The starting design was a 65-residue minibinder of three helices, set against a putative glucan synthesis protein from Acetivibrio clariflavus.

Target sequence: MEDRLSKISQLEKKYEFVLPLDYKEFISNHNGEDLERDTFYFRNSWGEEEDSVVHYFFLIDSENDYDDFESEYEFWVVDERLPKDVIPIARDPFGNLICISVSEDSYGKVLFWDHEKDDDECFSIIADSFTEFYNMLE

Starting binder: SMRAVVLRRVERDQRRLVGPELADEEIANELADETLQFLAENPGAPADAYRAWIERKMRELLGLN

Folding the sequences together gives this model.
């Protein structure tokens, strides 16, 4: 646990962001376990009710590139596919992302990124905090 | 569950592809099961690969070109 928290701090310093404490507590203790409750619901950018499912959370210092937090952050954010203040934390099986905002205006909000939508329509708010997001999983 | 979410999406996509009259519940269930297998065998597959695979498999199961 201390190694993961230290690694998270290194990432925060390297990439100049600060993750919410509730998310850091969760991810530092998560070992890629299958979720018993994995389904979430939200209102999408078109005003429709939508659902999805967490496929996996990105892990700190994963053995694999496909679910490694830093590798995913580099691909999506460093390579400018997503805004710099939107941090990917998980994916669904359909190519979309679950993210946490580190923007001052929306700090800690959990966002859904829809890879099939453009511009202002690609982000939807799932929850106001990681704790709320995790507790809503069914 | 992941299966339930996948099934609902497959049912929607099938209806959009062939219309509600030609949509087949047994094909949707089979495609959902095959999709779960694909995801287990291909962790980290990019969205493009997933979308291409499921469209191809759906057409195959529906007997389309």
């Amino acid at each position: 646990m201390e190694d993961r928290l230290s690694k998270i701090s290194q990432l925060e310093k390297k990439y100049e962001f600060v993750l919410p404490l509730d998310y850091k507590e969760f991810i530092s203790n998560h070992n890629g376990e299958d979720l018993e409750r994995d389904t979430f619901y939200f209102r999408n950018s078109w005003g429709e009710e939508e659902d999805s499912v967490v496929h996996y959370f990105f892990l700190i210092d994963s053995e694999n590139d496909y679910d490694d937090f830093e590798s995913e952050y580099e691909f999506w954010v460093v390579d400018e596919r997503l805004p710099k203040d939107v941090i990917p934390i998980a994916r669904d099986p359909f190519g979309n992302l679950i993210c946490i905002s580190v923007s001052e205006d929306s700090y800690g909000k959990v966002l859904f990124w829809d890879h099939e939508k453009d511009d202002d329509e690609c982000f939807s708010i799932i929850a106001d905090s990681f704790t709320e997001f995790y507790n809503m999983l069914e | 569950s992941m299966r339930a979410v996948v099934l609902r999406r497959v049912e929607r996509d099938q209806r959009r592809l062939v219309g509600p009259e030609l949509a087949d519940e047994e094909i949707a269930n089979e495609l959902a099961d095959e999709t779960l297998q694909f995801l287990a065998e291909n962790p980290g597959a990019p969205a493009d690969a997933y979308r291409a695979w499921i469209e191809r498999k759906m057409r195959e199961l529906l007997g389309l070109n």

Every structure described here, and every gain, loss or lack of effect, was computed rather than measured.

The binder's first helix laid Met2, Val5, Val6 and Arg9 across a target surface that included Val53, His55 and Phe94, while its Arg8 formed a salt bridge with target Asp51. From the second helix, Leu39 reached target His55 and Pro93. The following loop put Pro43 against target Tyr66, and Ala47 against target Gly95 and His115. In the third helix, Tyr50 met target Phe94 and Arg51 paired with target Glu116.

Each step changed the best binder so far, which we will call the template.

## Step 1: Positions 1, 8 and 43

Ser1Gly + Arg8Met + Pro43Gly ranked far worse than the start. Methionine could not preserve Arg8's salt bridge to target Asp51, and glycine removed the ring that had touched target Tyr66. The variant could not be placed reliably, and the changes could not be judged separately.

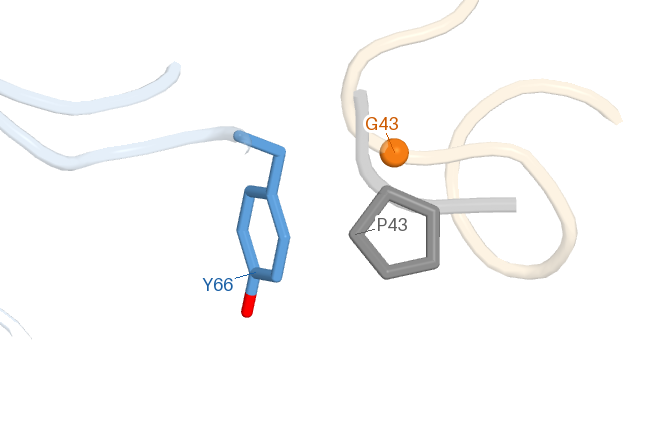
Pro43Gly beside target Tyr66, with the old side chain gray, the new one orange and target residues blue. In every panel, a dashed line is a polar contact in that particular model; a bond that most other predictions lack is treated as absent in the text.

## Step 2: Position 9

Arg9Glu was predicted to be severely damaging. Arg9 had lain against target Phe94, and the variant's placement was uncertain. Reversing the charge plausibly brought repulsion, since the target has several acidic residues nearby.

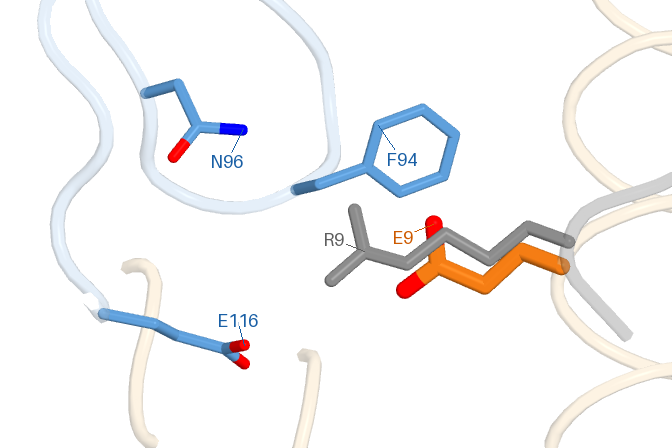
Arg9Glu with target Phe94, Asn96 and Glu116.

## Step 3: Position 2

Met2Ala underperformed in silico. Methionine had covered target Val53 and His55, with a backbone hydrogen bond to Asp38. No dependable arrangement emerged, but alanine was probably too short to cover that patch.

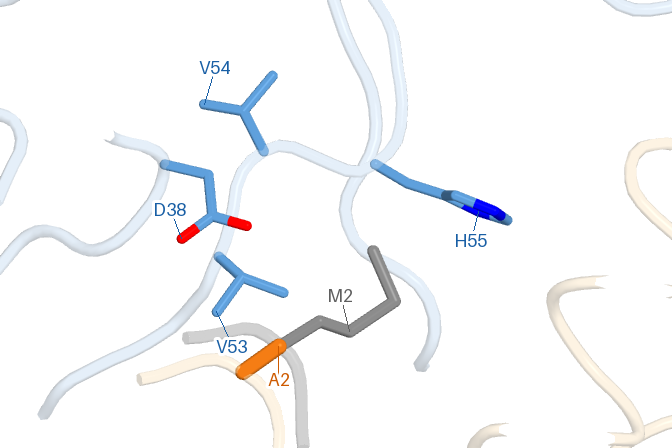
Met2Ala with target Asp38, Val53, Val54 and His55.

## Step 4: Positions 2, 5 and 50

Met2Phe + Val5Asn + Tyr50Phe came out behind in the prediction. Val5 had nestled among target Ser52, Val53 and Phe94, a largely nonpolar spot that may suit asparagine poorly. However, two other interface residues changed with it, and the binder's position was unresolved.

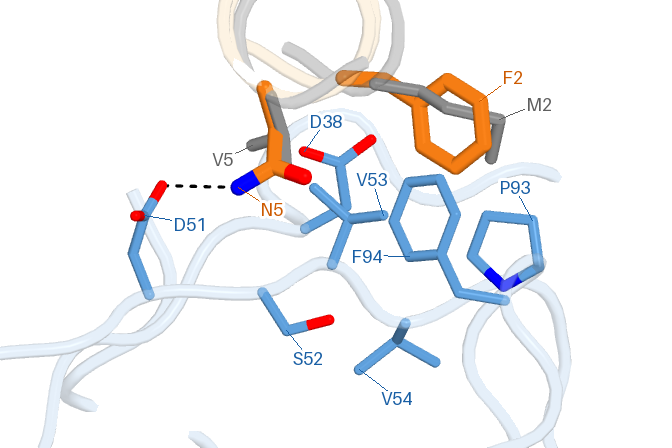
Met2Phe + Val5Asn near target Val53, Pro93 and Phe94.

## Step 5: Position 43

Pro43Gly, now alone, ranked worse. The model gave no trustworthy placement. Glycine may have cost both the contact with target Tyr66 and the stiffness that proline lends a loop.

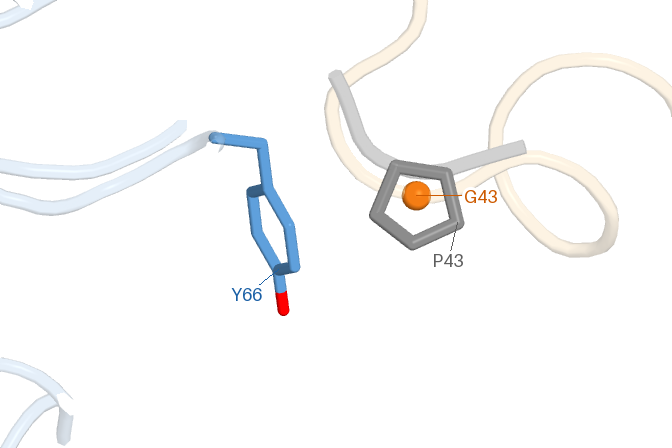
Pro43Gly next to target Tyr66.

## Step 6: Position 47

Ala47Pro was predicted to improve binding greatly, and became the template. Alanine had touched target Gly95 and His115. Proline kept His115, reached Trp76 and made a backbone hydrogen bond to His115. Its ring probably offered a nonpolar face to the tryptophan while steadying the loop.

Elsewhere, binder Met2 gained target Pro93 and Val5 gained target Thr39, while Ser1 lost its backbone hydrogen bond to Thr39.

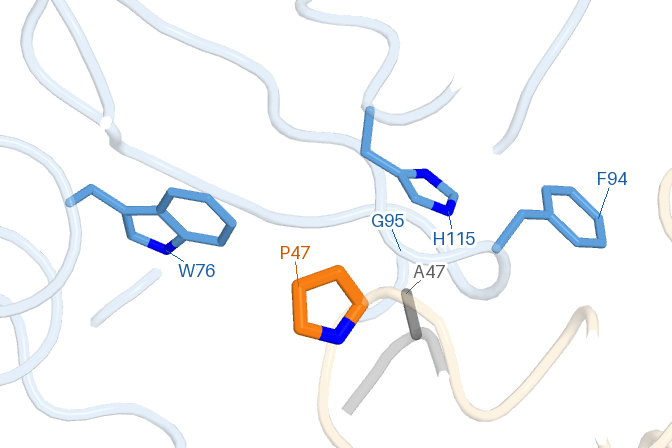
Ala47Pro with target Trp76, Phe94, Gly95 and His115.

## Step 7: Position 5

Val5Leu fell far behind the new template in the prediction. Leucine kept target Ser52, Val53 and Phe94, and traded Thr39 for Asp51 and Pro93. Meanwhile, the template's hydrogen bonds from Arg9 to the target Asp51 backbone and from Pro47 to target His115 disappeared. The larger side chain may have nudged the whole binder out of position.

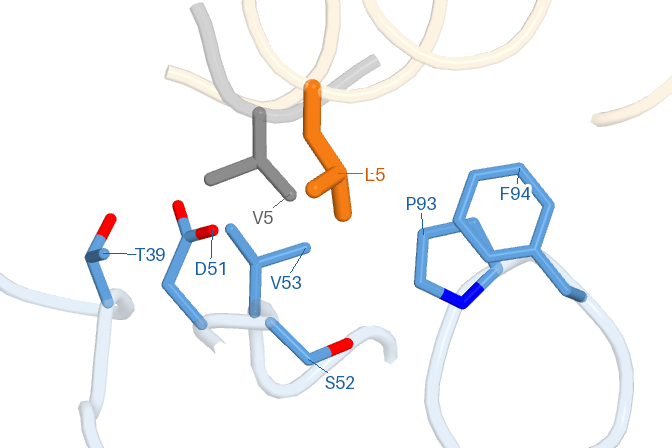
Val5Leu among target Thr39, Asp51, Ser52, Val53, Pro93 and Phe94.

## Step 8: Positions 1, 43 and 47

Ser1Glu + Pro43Gln + Pro47Ala ranked far worse. Ser1 had only grazed the target, but the prolines had engaged its Tyr66, Trp76 and His115. Their removal is a likely explanation given steps 5 and 6, although the variant's arrangement was uncertain.

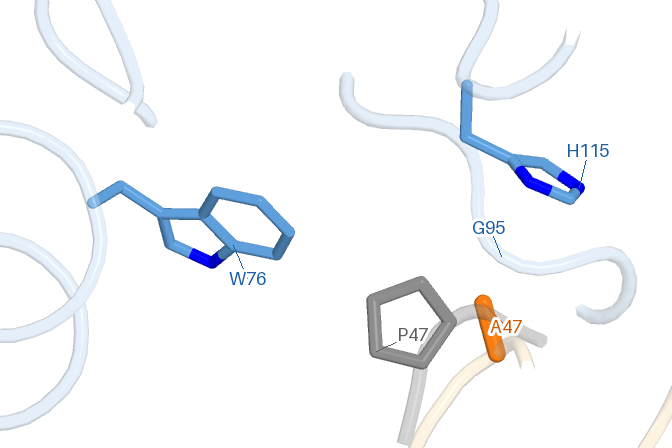
Pro47Ala with target Trp76, Gly95 and His115.

## Step 9: Positions 5, 8 and 48

Val5Phe + Arg8Pro + Asp48Ala underperformed badly in silico. No reliable complex was found. Phenylalanine could have crowded valine's site, while proline removed the charge that paired with target Asp51 and risked disrupting the helix. Asp48 had merely brushed target His115.

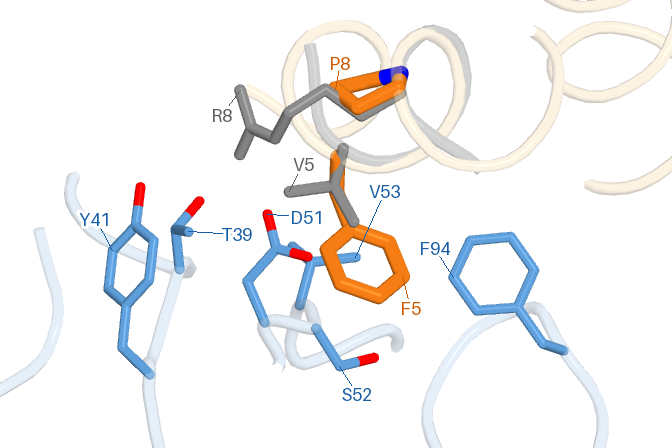
Val5Phe + Arg8Pro near target Asp51, Val53 and Phe94, with the variant laid onto the earlier design's pose.

## Step 10: Position 51

Arg51Gln was predicted to impair binding severely. The salt bridge to target Glu116 gave way to faint contact, as one would expect from a shorter, neutral side chain. Binder Met2 also lost target Pro93, Pro47 lost target Trp76, and Arg9 lost its hydrogen bond. The charge pair thus seemed to help seat the wider interface.

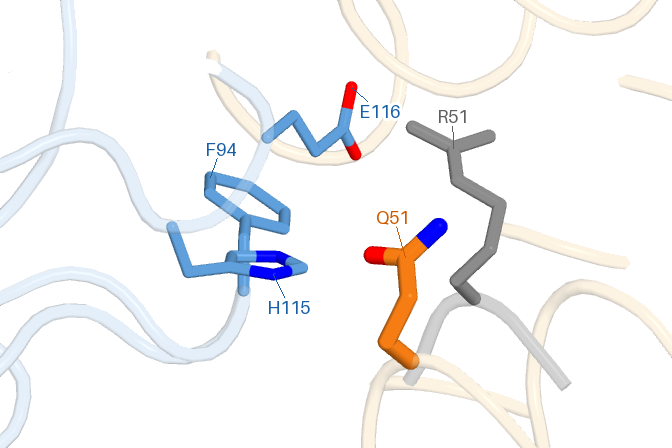
Arg51Gln with target Phe94, His115 and Glu116.

## Step 11: Position 39

Leu39Lys came out far behind in the prediction. Lysine retained leucine's contacts with target His55 and Pro93, and even added a hydrogen bond to the Pro93 backbone. Yet binder Val5 lost target Thr39, Pro47 lost target Trp76, and Ala45 lost a backbone hydrogen bond to target Arg91. The new bond may not have repaid the cost of putting a charge where leucine had been.

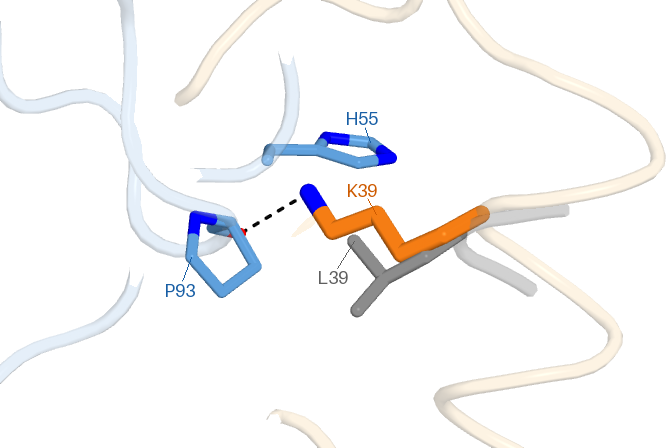
Leu39Lys with target His55 and Pro93.

## Step 12: Positions 2, 5 and 9

Met2Tyr + Val5Leu + Arg9His ranked far worse. All three positions had touched the target, between its Asp51 and His55 and around Pro93 and Phe94. The new placement was doubtful, and since Val5Leu had already fared badly alone, we learned little about the other changes.

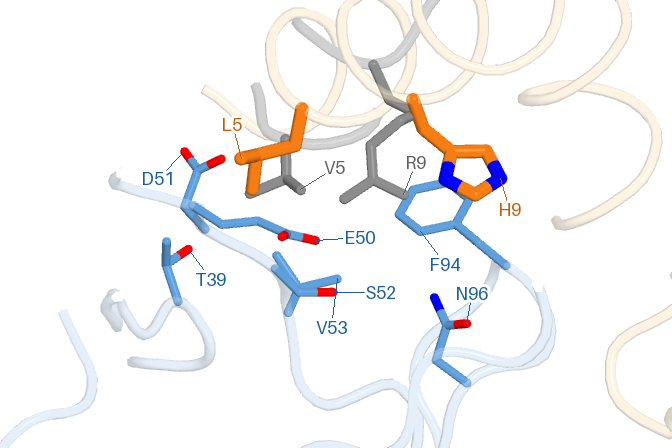
Val5Leu + Arg9His near target Asp51, Ser52, Val53 and Phe94.

## Step 13: Position 35

Thr35Tyr outperformed the template in silico and replaced it. Threonine had made no lasting contact. Tyrosine was long enough to rest on target Pro93 and hydrogen-bond to its backbone, and binder Val6 now reached Pro93 too. An aromatic ring suits a proline surface, which probably outweighed the loss of Ala45's bond to target Arg91 and Pro47's packing against target His115.

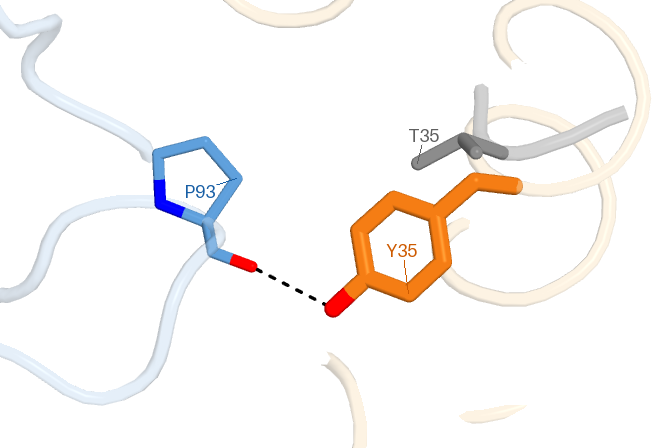
Thr35Tyr beside target Pro93.

## Step 14: Positions 43, 47 and 50

Pro43Trp + Pro47Gln + Tyr50Leu was predicted to be highly damaging. Leu50 still met target Phe94, but neither loop replacement kept steady contact, leaving behind target Tyr56, Tyr66, Trp76 and His115. This again suggested that the prolines mattered, without isolating either.

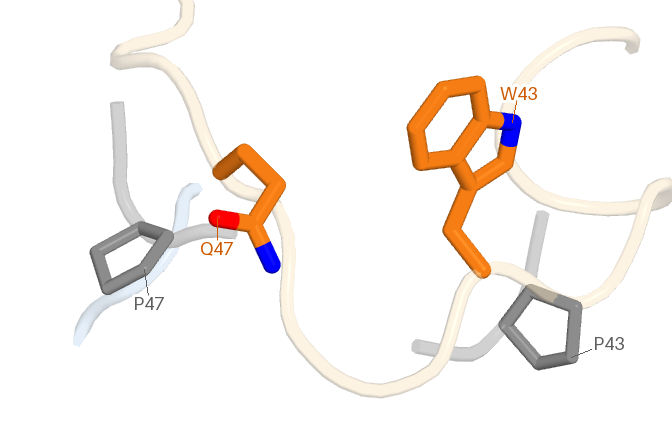
Pro47Gln + Pro43Trp, with the old binder laid onto the new pose and no target residue close enough to draw.

## Step 15: Positions 6, 10 and 14

Val6Ile + Val10Ile + Gln14Met ranked better, and all three were carried into the template. Ile6 touched target Pro93 and Phe94 just as valine had, positions 10 and 14 stayed off the interface, and binder Leu39 lost target Pro93. These contacts did not explain the gain. Snugger packing or a steadier helix was possible, but no single change could be credited.

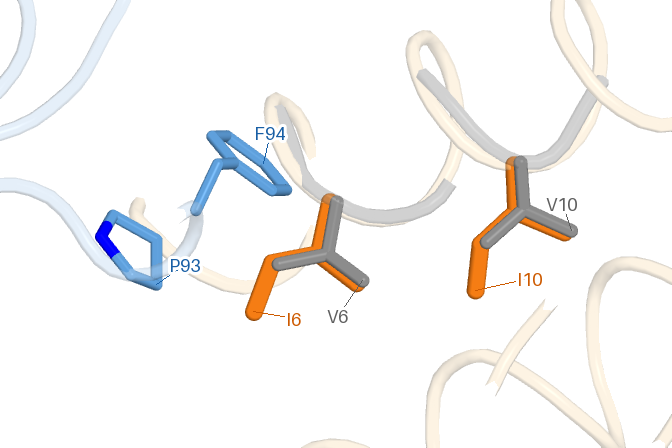
Val6Ile + Val10Ile with target Pro93 and Phe94.

## Step 16: Position 9

Arg9Asp underperformed by a wide margin in silico. Aspartate still touched target Phe94 but lost the hydrogen bond to the Asp51 backbone, and binder Val5 lost target Thr39. Like glutamate earlier, it could not donate that bond and probably faced repulsion from the acidic surroundings.

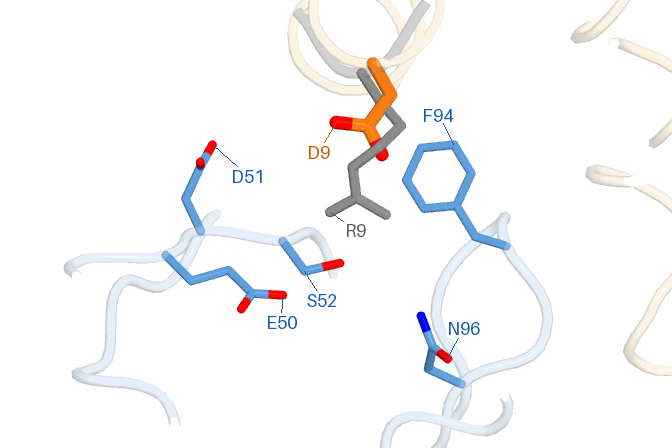
Arg9Asp with target Glu50, Asp51, Ser52, Phe94 and Asn96.

## Step 17: Positions 1, 5 and 35

Ser1Tyr + Val5His + Tyr35Trp came out far behind in the prediction. Tyr1 remained peripheral. His5 hydrogen-bonded to target Asp51 but gave up Thr39 and Phe94, while binder Arg9 lost its bond to the Asp51 backbone. Trp35 kept the hydrogen bond to target Pro93 but no longer lay against it. The lost packing may have been costly, though the changes were not separated.

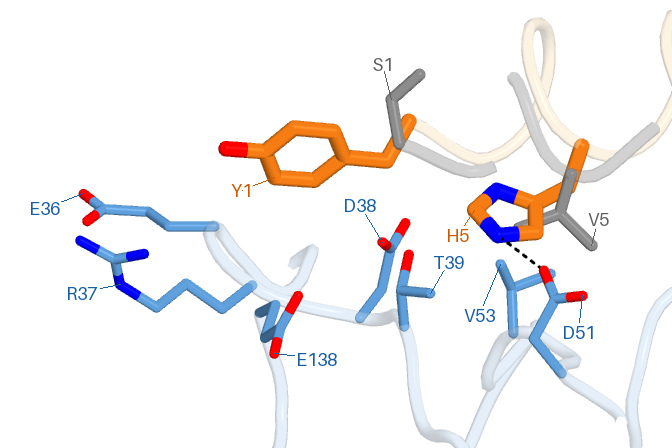
Val5His + Ser1Tyr near target Asp38, Thr39, Asp51 and Val53.

## What the predictions favor

The best design was the template from step 15, carrying Val6Ile + Val10Ile + Gln14Met + Thr35Tyr + Ala47Pro. It ranked far better than the start, and its interface was predicted with confidence.

Final binder: SMRAVILRRIERDMRRLVGPELADEEIANELADEYLQFLAENPGAPPDAYRAWIERKMRELLGLN

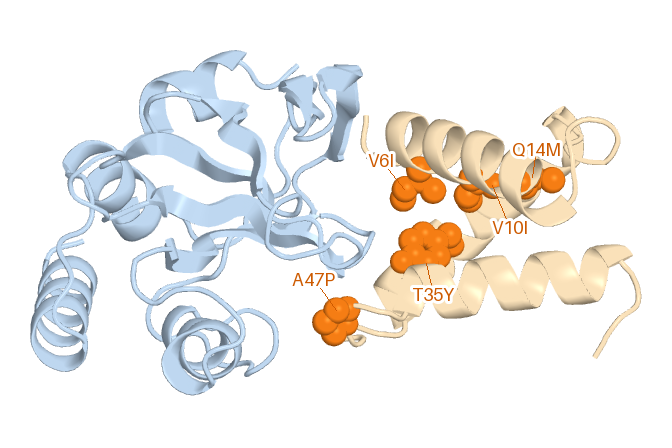
The final complex, with the target pale blue, the binder pale orange and side chains that differ from the start as orange spheres.

The predictions favor a close-fitting, largely nonpolar cover over target Val53, His55, Pro93 and Phe94. On the binder, that means a long Met2, a compact Val5 and an uncharged Leu39, joined by Tyr35 for both packing and a hydrogen bond. Ile6 and Tyr50 complete the cover, though neither was tested alone. In the loop, the predictions favor prolines at 43 and 47, facing target Tyr66, Trp76 and His115.

Around that core, they favor positive, hydrogen-bonding side chains: binder Arg51 for target Glu116, Arg9 for the target Asp51 backbone, and probably Arg8 for its side chain, although Arg8 was only changed alongside others. They argue against acids at binder position 9, extra bulk at 5, lysine at 39, a neutral residue at 51, and trimming away Met2 or either loop proline.